Mutations at the interface of a nanobody and a DUF4242 protein

The starting design was a 123-residue nanobody that rested, through its CDR2 and CDR3 loops, against a DUF4242 domain-containing protein from Natrialbaceae. All structures and binding effects described here were predicted by computation, not measured in a laboratory.

Target sequence: MSEPELEDFLILRDLDEPLSGETFEAAAEGSVDAVQDLKDEGVGIRWVKSDVRTQQDGAVVGTVCHFQAEDEDTLYKHADRAGLPVTRIDRHGKTLANE

Starting nanobody: QVQLVESGGGLVQAGGSLRLSCAASGSIPRILKSGWYRQAPGKERELVAAIYHGGDIKYADSVKGRFTISRDNAKNTVYLQMNSLKPEDTAVYYCNFRIAVSDSSFAPSEDYWGKGTPVTVSS

Predicted complex (target, then binder):
């Protein structure tokens, strides 16, 4: 009853240039810390998963991230703290899959 | 290379005020985060206050309402106004800048630390 309701979002993040997997991982280290910091401040946020988008040679060009959060503004706050780009944020609808 | 210059520490009576400043110089493509940590003898270093690139600010619970962080982006300088100081605020205060390695919108970053400035609050 007293816990904030979280909504599901998909966040598209496009890099301005491709990065090696190692450089991408180094640049992304701030995301985990930013999530925990926001939780410690009482902000409703949860990182569900991220899918990494790559070129044929394995270089990273971006991500599609699934987060649960109170609102979009929370996701922009997270991105600012983590130093992550945000190309667009959409609500996470249903998944269509071949079972 | 990035160099940090801290100032403003010292000895003060309980209830008093101090203002710390820290200026970063050198190659500074983009500052992601700047702020202050402190470490008292026998304790772990703890965050005191931070300000992020977009202006979001975080304070440790123990200093909320007493300390104010601010910055001057043109001078790459971060400030900590410490009011209503208590003996438990006694520590070495370290400025911290997290700086991207390039101007790219997404790049690895490195943390830079000041040498530390002692603050002693006498009862």
């Amino acid at each position: 009853m007293s816990e904030p309701e979280l909504e599901d979002f998909l966040i598209l993040r496009d890099l301005d240039e491709p990065l090696s997997g190692e450089t991408f991982e180094a640049a992304a280290e701030g995301s985990v810390d930013a999530v925990q910091d926001l939780k410690d401040e009482g902000v409703g946020i949860r990182w569900v998963k991220s899918d990494v988008r790559t070129q044929q040679d394995g270089a990273v060009v971006g991500t599609v991230c699934h987060f649960q959060a109170e609102d979009e503004d929370t996701l922009y706050k997270h991105a600012d703290r983590a130093g992550l780009p945000v190309t667009r944020i959409d609500r996470h609808g249903k998944t269509l899959a071949n079972e | 290379q990035v160099q940090l210059v801290e100032s403003g520490g010292g000895l003060v009576q309980a209830g008093g005020s101090l203002r710390l400043s820290c200026a970063a110089s050198g190659s500074i493509p983009r500052i992601l985060k700047s702020g202050w940590y402190r470490q008292a003898p026998g304790k772990e270093r703890e965050l005191v206050a931070a300000i992020y690139h977009g202006g979001d600010i975080k304070y440790a619970d123990s200093v909320k309402g007493r300390f104010t962080i601010s910055r001057d982006n043109a001078k790459n300088t971060v400030y900590l106004q410490m009011n209503s100081l208590k003996p438990e605020d006694t520590a070495v205060y370290y400025c911290n800048f997290r700086i991207a390695v390039s101007d790219s919108s997404f790049a690895p970053s490195e943390d830079y630390w000041g040498k530390g400035t002692p603050v002693t609050v006498s009862s």

Numbering runs sequentially along each chain, without an antibody scheme, and every mutation was in the binder. In CDR2, Tyr52, Gly54, Asp56 and Lys58 met a charged target surface comprising Asp37, Glu41, Lys77, Asp80 and Arg81. In CDR3, Ser104 and Ser105 hydrogen-bonded to the target's Glu17 and Asp16, respectively. Phe106 lay in a hydrophobic patch formed by the target's Leu15, Phe24, Ala27, Ala28, Leu84 and Pro85, with Pro108 against the adjoining helix.

Following the introduction of glutamate in place of Asp56 in the first round, the nanobody was predicted to bind more strongly. Aspartate had formed a salt bridge with the target's Arg81. Glutamate bridged to Lys77 as well, which may have outweighed its approach to the target's like-charged Glu41. The mutation was carried forward.

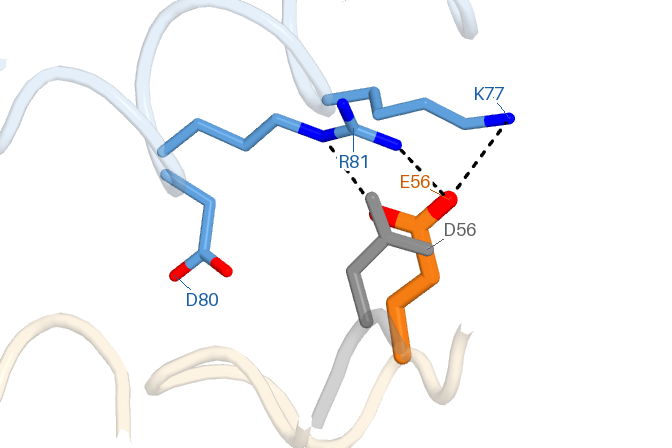
Glutamate in place of Asp56, with the old side chain in gray, the new in orange, and the target's Lys77, Asp80 and Arg81 in blue. Throughout, dashed lines are the polar contacts of just the one model drawn; some don't hold up in repeat predictions, and the text doesn't count them.

With leucine in place of Gly54 and glutamate in place of Asp103, the modelled complex seemed more loosely bound. Leucine kept the backbone hydrogen bond to the target's Asp80 and added side-chain contact, while position 103 lost a faint contact with the target's Asp16. These small changes did not explain the decline, and neither mutation was kept.

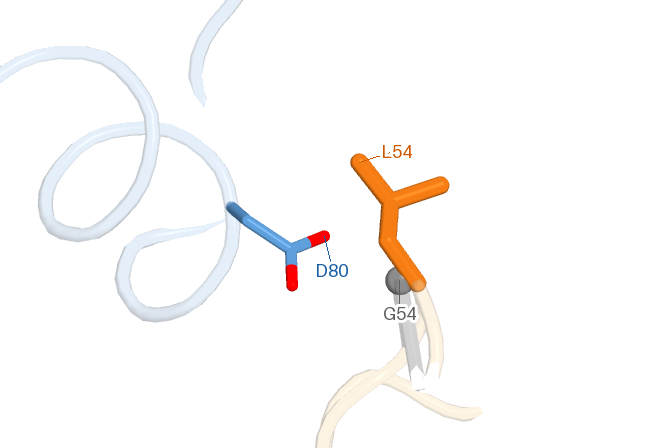
Leucine in place of Gly54, beside the target's Asp80.

The binder with tryptophan in place of Tyr52, leucine in place of Gly54 and leucine in place of Phe106 was a stronger predicted hit than the best design so far. The broader tryptophan ring covered the target's Asp80 as well as Arg81, and Leu54 also leaned on Asp80. Leu106 retained the hydrophobic patch, including the target's Leu19, apart from Ala28. Fuller coverage of Asp80 may have helped, but no single mutation could be credited. All three were carried forward.

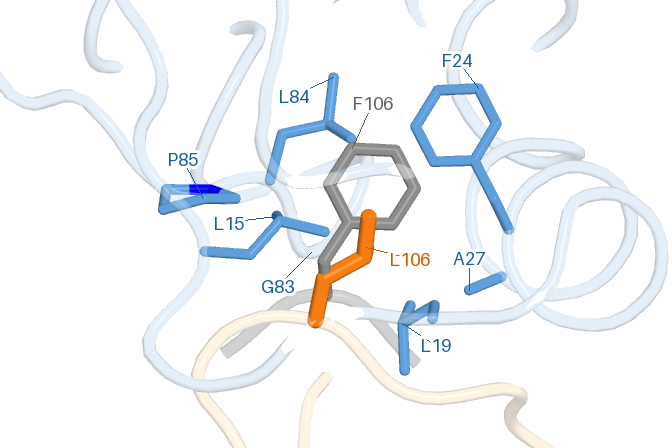
Leucine in place of Phe106, among the target's Leu15, Leu19, Phe24, Ala27, Leu84 and Pro85.

When the fourth round put lysine in place of His53, glutamine in place of Glu56 and asparagine in place of Lys58, predicted binding was far poorer. No reliable binding arrangement emerged, and the variant was dropped. His53 had only grazed the target's Asp80, but Glu56 and Lys58 had formed salt bridges, the latter with the target's Glu41. Neutral amides cannot do so, a plausible cause of the loss.

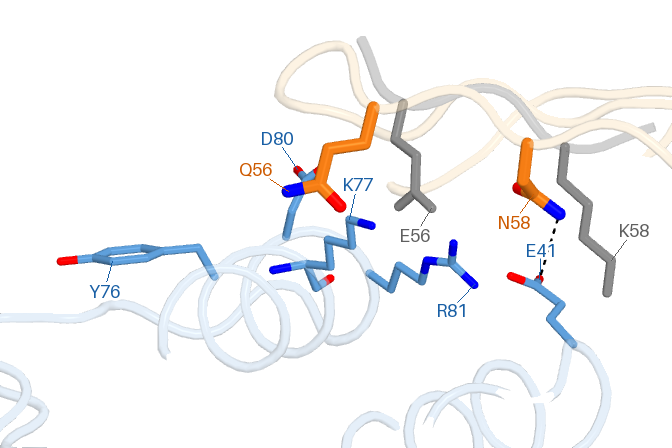
Glutamine in place of Glu56 and asparagine in place of Lys58, near the target's Glu41, Lys77, Asp80 and Arg81.

According to the model, arginine in place of Trp52 with isoleucine in place of Leu106 likely diminished binding greatly. The variant could not be placed with confidence and was set aside. Arginine would bring a positive charge beside the target's Arg81, and isoleucine, branching close to the backbone, might fit the hydrophobic patch less well.

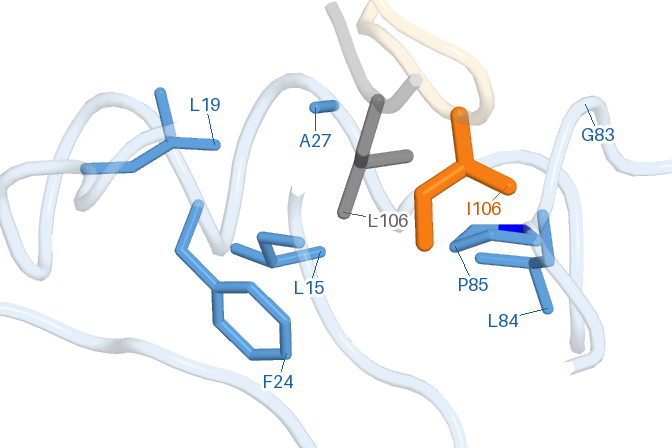
Isoleucine in place of Leu106, overlaid on the earlier design's pose, with the target's Leu15, Leu19, Phe24, Ala27, Leu84 and Pro85.

Following a round with aspartate in place of Glu56, tyrosine in place of Leu106 and proline in place of Ala107, the nanobody was predicted to bind much more weakly. Asp56 kept both salt bridges, and position 107 remained peripheral. Tyr106 reached the target's Ala28 but lost Leu19, while Ser104 and Ser105 gave up hydrogen bonds to the target's Glu17 and Asp16. The bulky phenol or rigid proline may have displaced CDR3. None was retained.

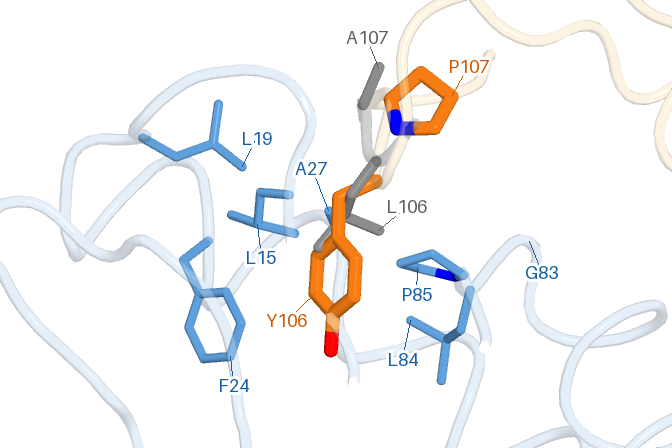
Tyrosine in place of Leu106 and proline in place of Ala107, with the target's Leu15, Leu19, Phe24, Ala27, Gly83, Leu84 and Pro85.

With aspartate in place of Glu56 and glycine in place of Asp103, the modelled complex seemed more tightly bound. Asp56 held both salt bridges without approaching the target's Glu41, and the backbones of binder residues 53, 55 and 56 gained hydrogen bonds to the target's Asp80. Gly103 made no lasting contact, but removed a negative charge near the target's Asp16. Since glutamate had been favored at 56 in the first round, the gain may have depended on Gly103 or on the altered CDR2. Both mutations were carried forward.

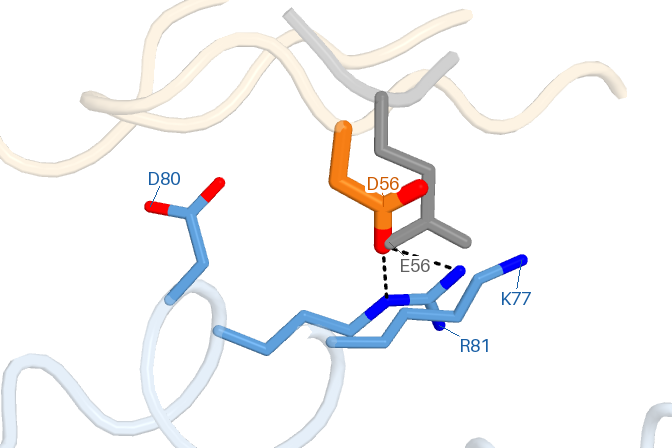
Aspartate in place of Glu56, beside the target's Lys77, Asp80 and Arg81.

In the eighth round, the binder with serine in place of Val101 was a weaker predicted hit and was not kept. Neither side chain engaged the target consistently. Nearby, Ser105 exchanged close contact with the target's Asp16 and Pro85 for Leu15, and Pro108 left the target's Thr23, suggesting that valine helped shape CDR3.

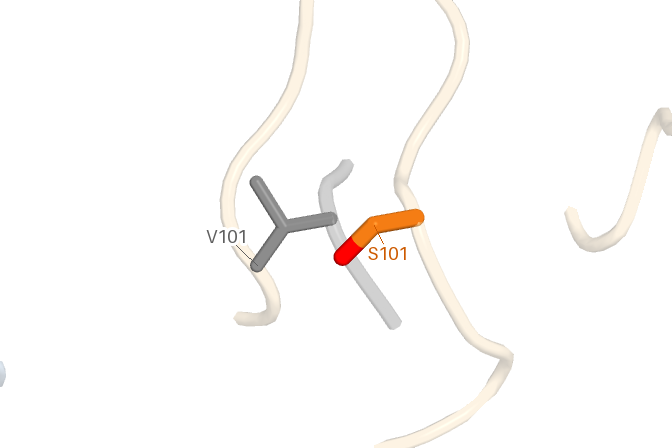
Serine in place of Val101, with no target residue near enough to show.

When glutamine in place of His53 accompanied serine in place of Val101, predicted binding was poorer, and the pair was discarded. Gln53 preserved the backbone hydrogen bond to the target's Asp80. Ser101 again stayed clear of the target, and Ser105 again loosened from the target's Asp16 and Pro85, echoing the previous round.

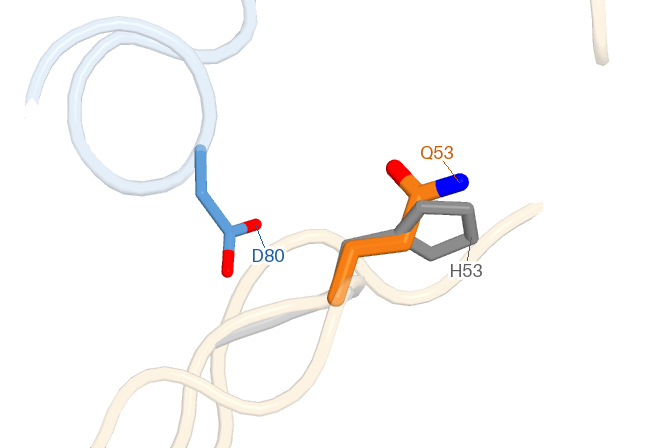
Glutamine in place of His53, beside the target's Asp80.

The model indicated that phenylalanine in place of Leu54 with isoleucine in place of Ser105 likely diminished binding sharply. It gave no dependable structure for this complex, and neither mutation was kept. Isoleucine lacks the hydroxyl that serine offered the target's Asp16, and phenylalanine may have crowded the target's Asp80.

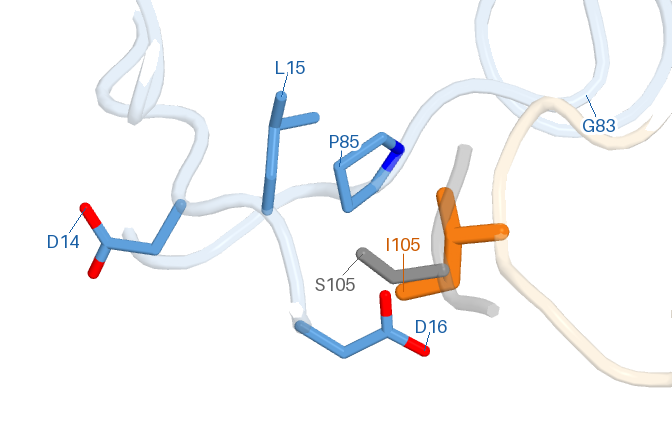
Isoleucine in place of Ser105, near the target's Asp14, Leu15, Asp16, Gly83 and Pro85.

Following the introduction of valine in place of Leu106, the nanobody was predicted to bind more weakly. Valine touched the target's Pro85 but no longer reached Ala27, and the neighboring serines lost close contacts with the target's Glu17 and Pro85. The shorter side chain probably filled the patch less completely, and leucine stayed.

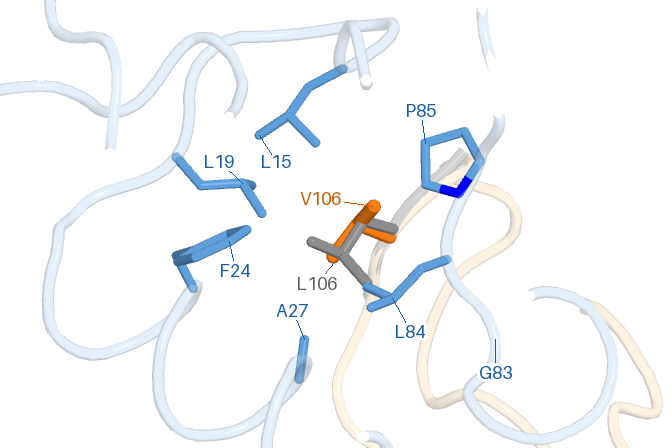
Valine in place of Leu106, among the target's Leu15, Leu19, Phe24, Ala27, Leu84 and Pro85.

With serine in place of Gly55, arginine in place of Lys58 and leucine in place of Ser104, the modelled complex seemed more loosely bound. Arginine reproduced lysine's salt bridge to the target's Glu41. However, Ser55 lost the backbone hydrogen bond to the target's Asp80, and Leu104 lay against the target's Asp16 and Glu17 without serine's hydrogen bond. Either loss could have contributed, and the variant was dropped.

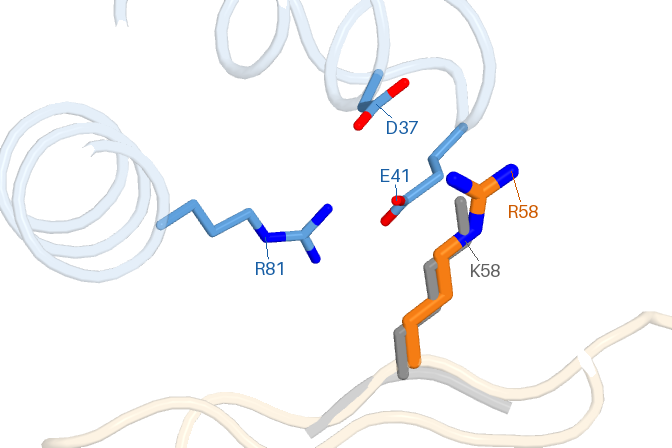
Arginine in place of Lys58, near the target's Asp37, Glu41 and Arg81.

The binder with only glutamine in place of His53 was a predicted hit comparable to the best design so far, which stayed unchanged. Both residues bonded to the target's Asp80 through the backbone, probably leaving the side chain little role. This pointed to Ser101 as the liability in the ninth round.

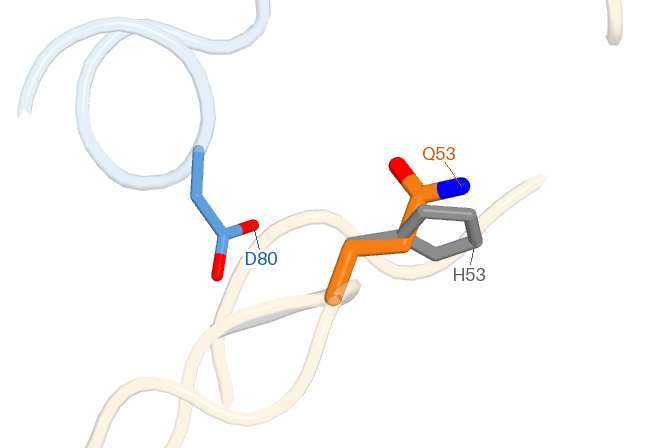
Glutamine in place of His53, shown with the target's Asp80.

When a round put glutamate in place of Trp52, isoleucine in place of Leu54 and tryptophan in place of Gly55, predicted binding was far poorer. The complex had no trustworthy modelled arrangement, and the mutations were discarded. All three original residues had touched the target's Asp80. Glutamate could repel that carboxylate, and tryptophan might not fit a turn built around glycine.

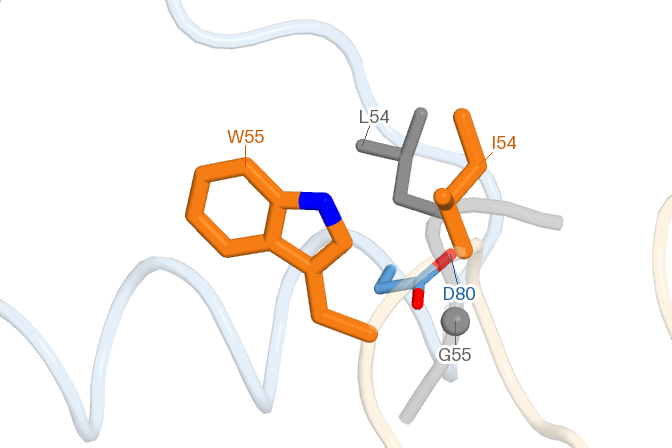
Tryptophan in place of Gly55 and isoleucine in place of Leu54, overlaid on the earlier design's pose beside the target's Asp80.

By the model's account, tyrosine in place of Ser105 with phenylalanine in place of Leu106 likely diminished binding greatly. Phe106 kept all of leucine's partners, but Tyr105 abandoned the target's Asp16 and lay against Leu84 and Pro85. Pro108 also left the target's Ala26 and Ala27, and Asp56 lost its bridge to the target's Lys77. Losing the serine's hydrogen bonds seemed the likelier cause, and neither mutation was kept.

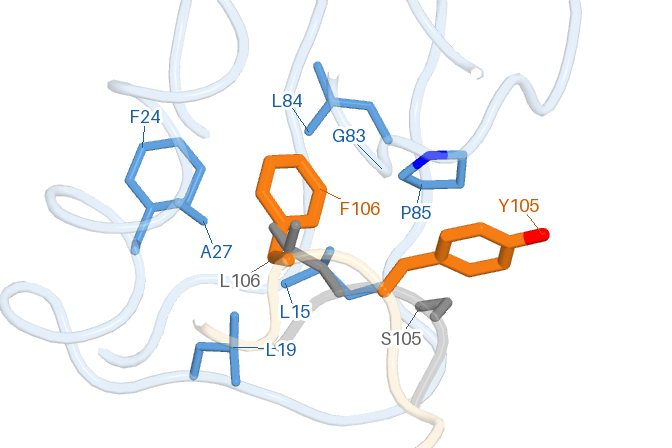
Phenylalanine in place of Leu106 and tyrosine in place of Ser105, with the target's Leu15, Leu19, Phe24, Ala27, Leu84 and Pro85.

Following a round with leucine in place of Arg30, tryptophan in place of Arg98 and phenylalanine in place of Ser105, the nanobody was predicted to bind much more weakly. Both arginines had been marginal to the interface. Leu30, in CDR1, made no stable contact, while Trp98 and Phe105 settled around the target's Gly83. These new contacts apparently could not offset the hydrogen bonds lost to the target's Asp16 and Glu17, and the variant was dropped.

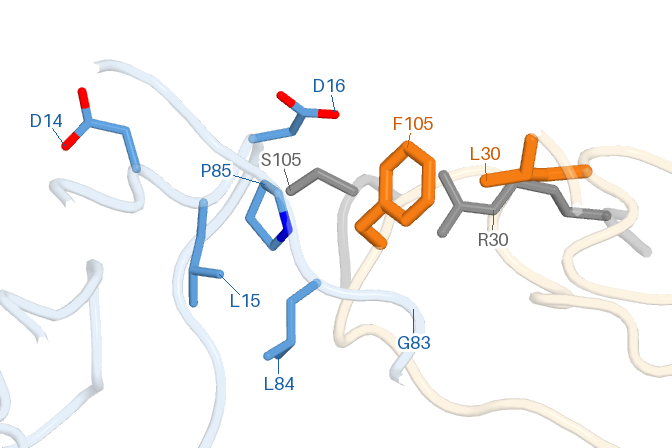
Phenylalanine in place of Ser105 and leucine in place of Arg30, with the target's Asp14, Leu15, Asp16, Gly83, Leu84 and Pro85.

The best design overall came from the seventh round. It carried Trp52, Leu54, Gly103 and Leu106, with position 56 back at aspartate. Its interface was modelled with confidence, and its predicted binding was far better than that of the starting design.

Final nanobody: QVQLVESGGGLVQAGGSLRLSCAASGSIPRILKSGWYRQAPGKERELVAAIWHLGDIKYADSVKGRFTISRDNAKNTVYLQMNSLKPEDTAVYYCNFRIAVSGSSLAPSEDYWGKGTPVTVSS

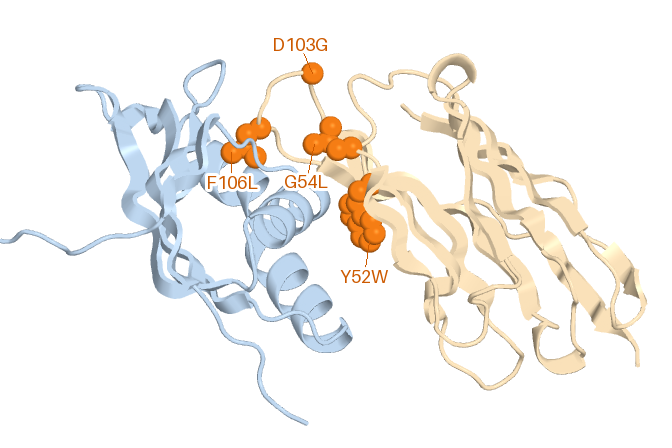
The final complex, with the target in pale blue, the binder in pale orange, and side chains differing from the start as orange spheres.

The predictions favored a binder that engaged three regions of this target. On the charged surface, they favored an aromatic residue at binder position 52 over the target's Asp80 and Arg81, with Leu54 and Gly55 in a turn whose backbone bonded to Asp80. An acidic residue at 56 suited the target's Lys77 and Arg81, and a basic one at 58 suited its Glu41. At the hydrophobic patch around the target's Leu15, Leu19, Phe24, Ala27 and Leu84, they favored leucine at 106, with Pro108 alongside. At the target's acidic Asp16 and Glu17, they favored small hydrogen-bonding serines at 104 and 105, preceded by Val101 and Gly103.

Position 53 tolerated glutamine, whereas valine at 106 and serine at 101 each weakened predicted binding. The predictions also argued against a charge at 52, neutral residues at 56 and 58, and bulky side chains at 55 or 105, although these were tested only in combination with other mutations.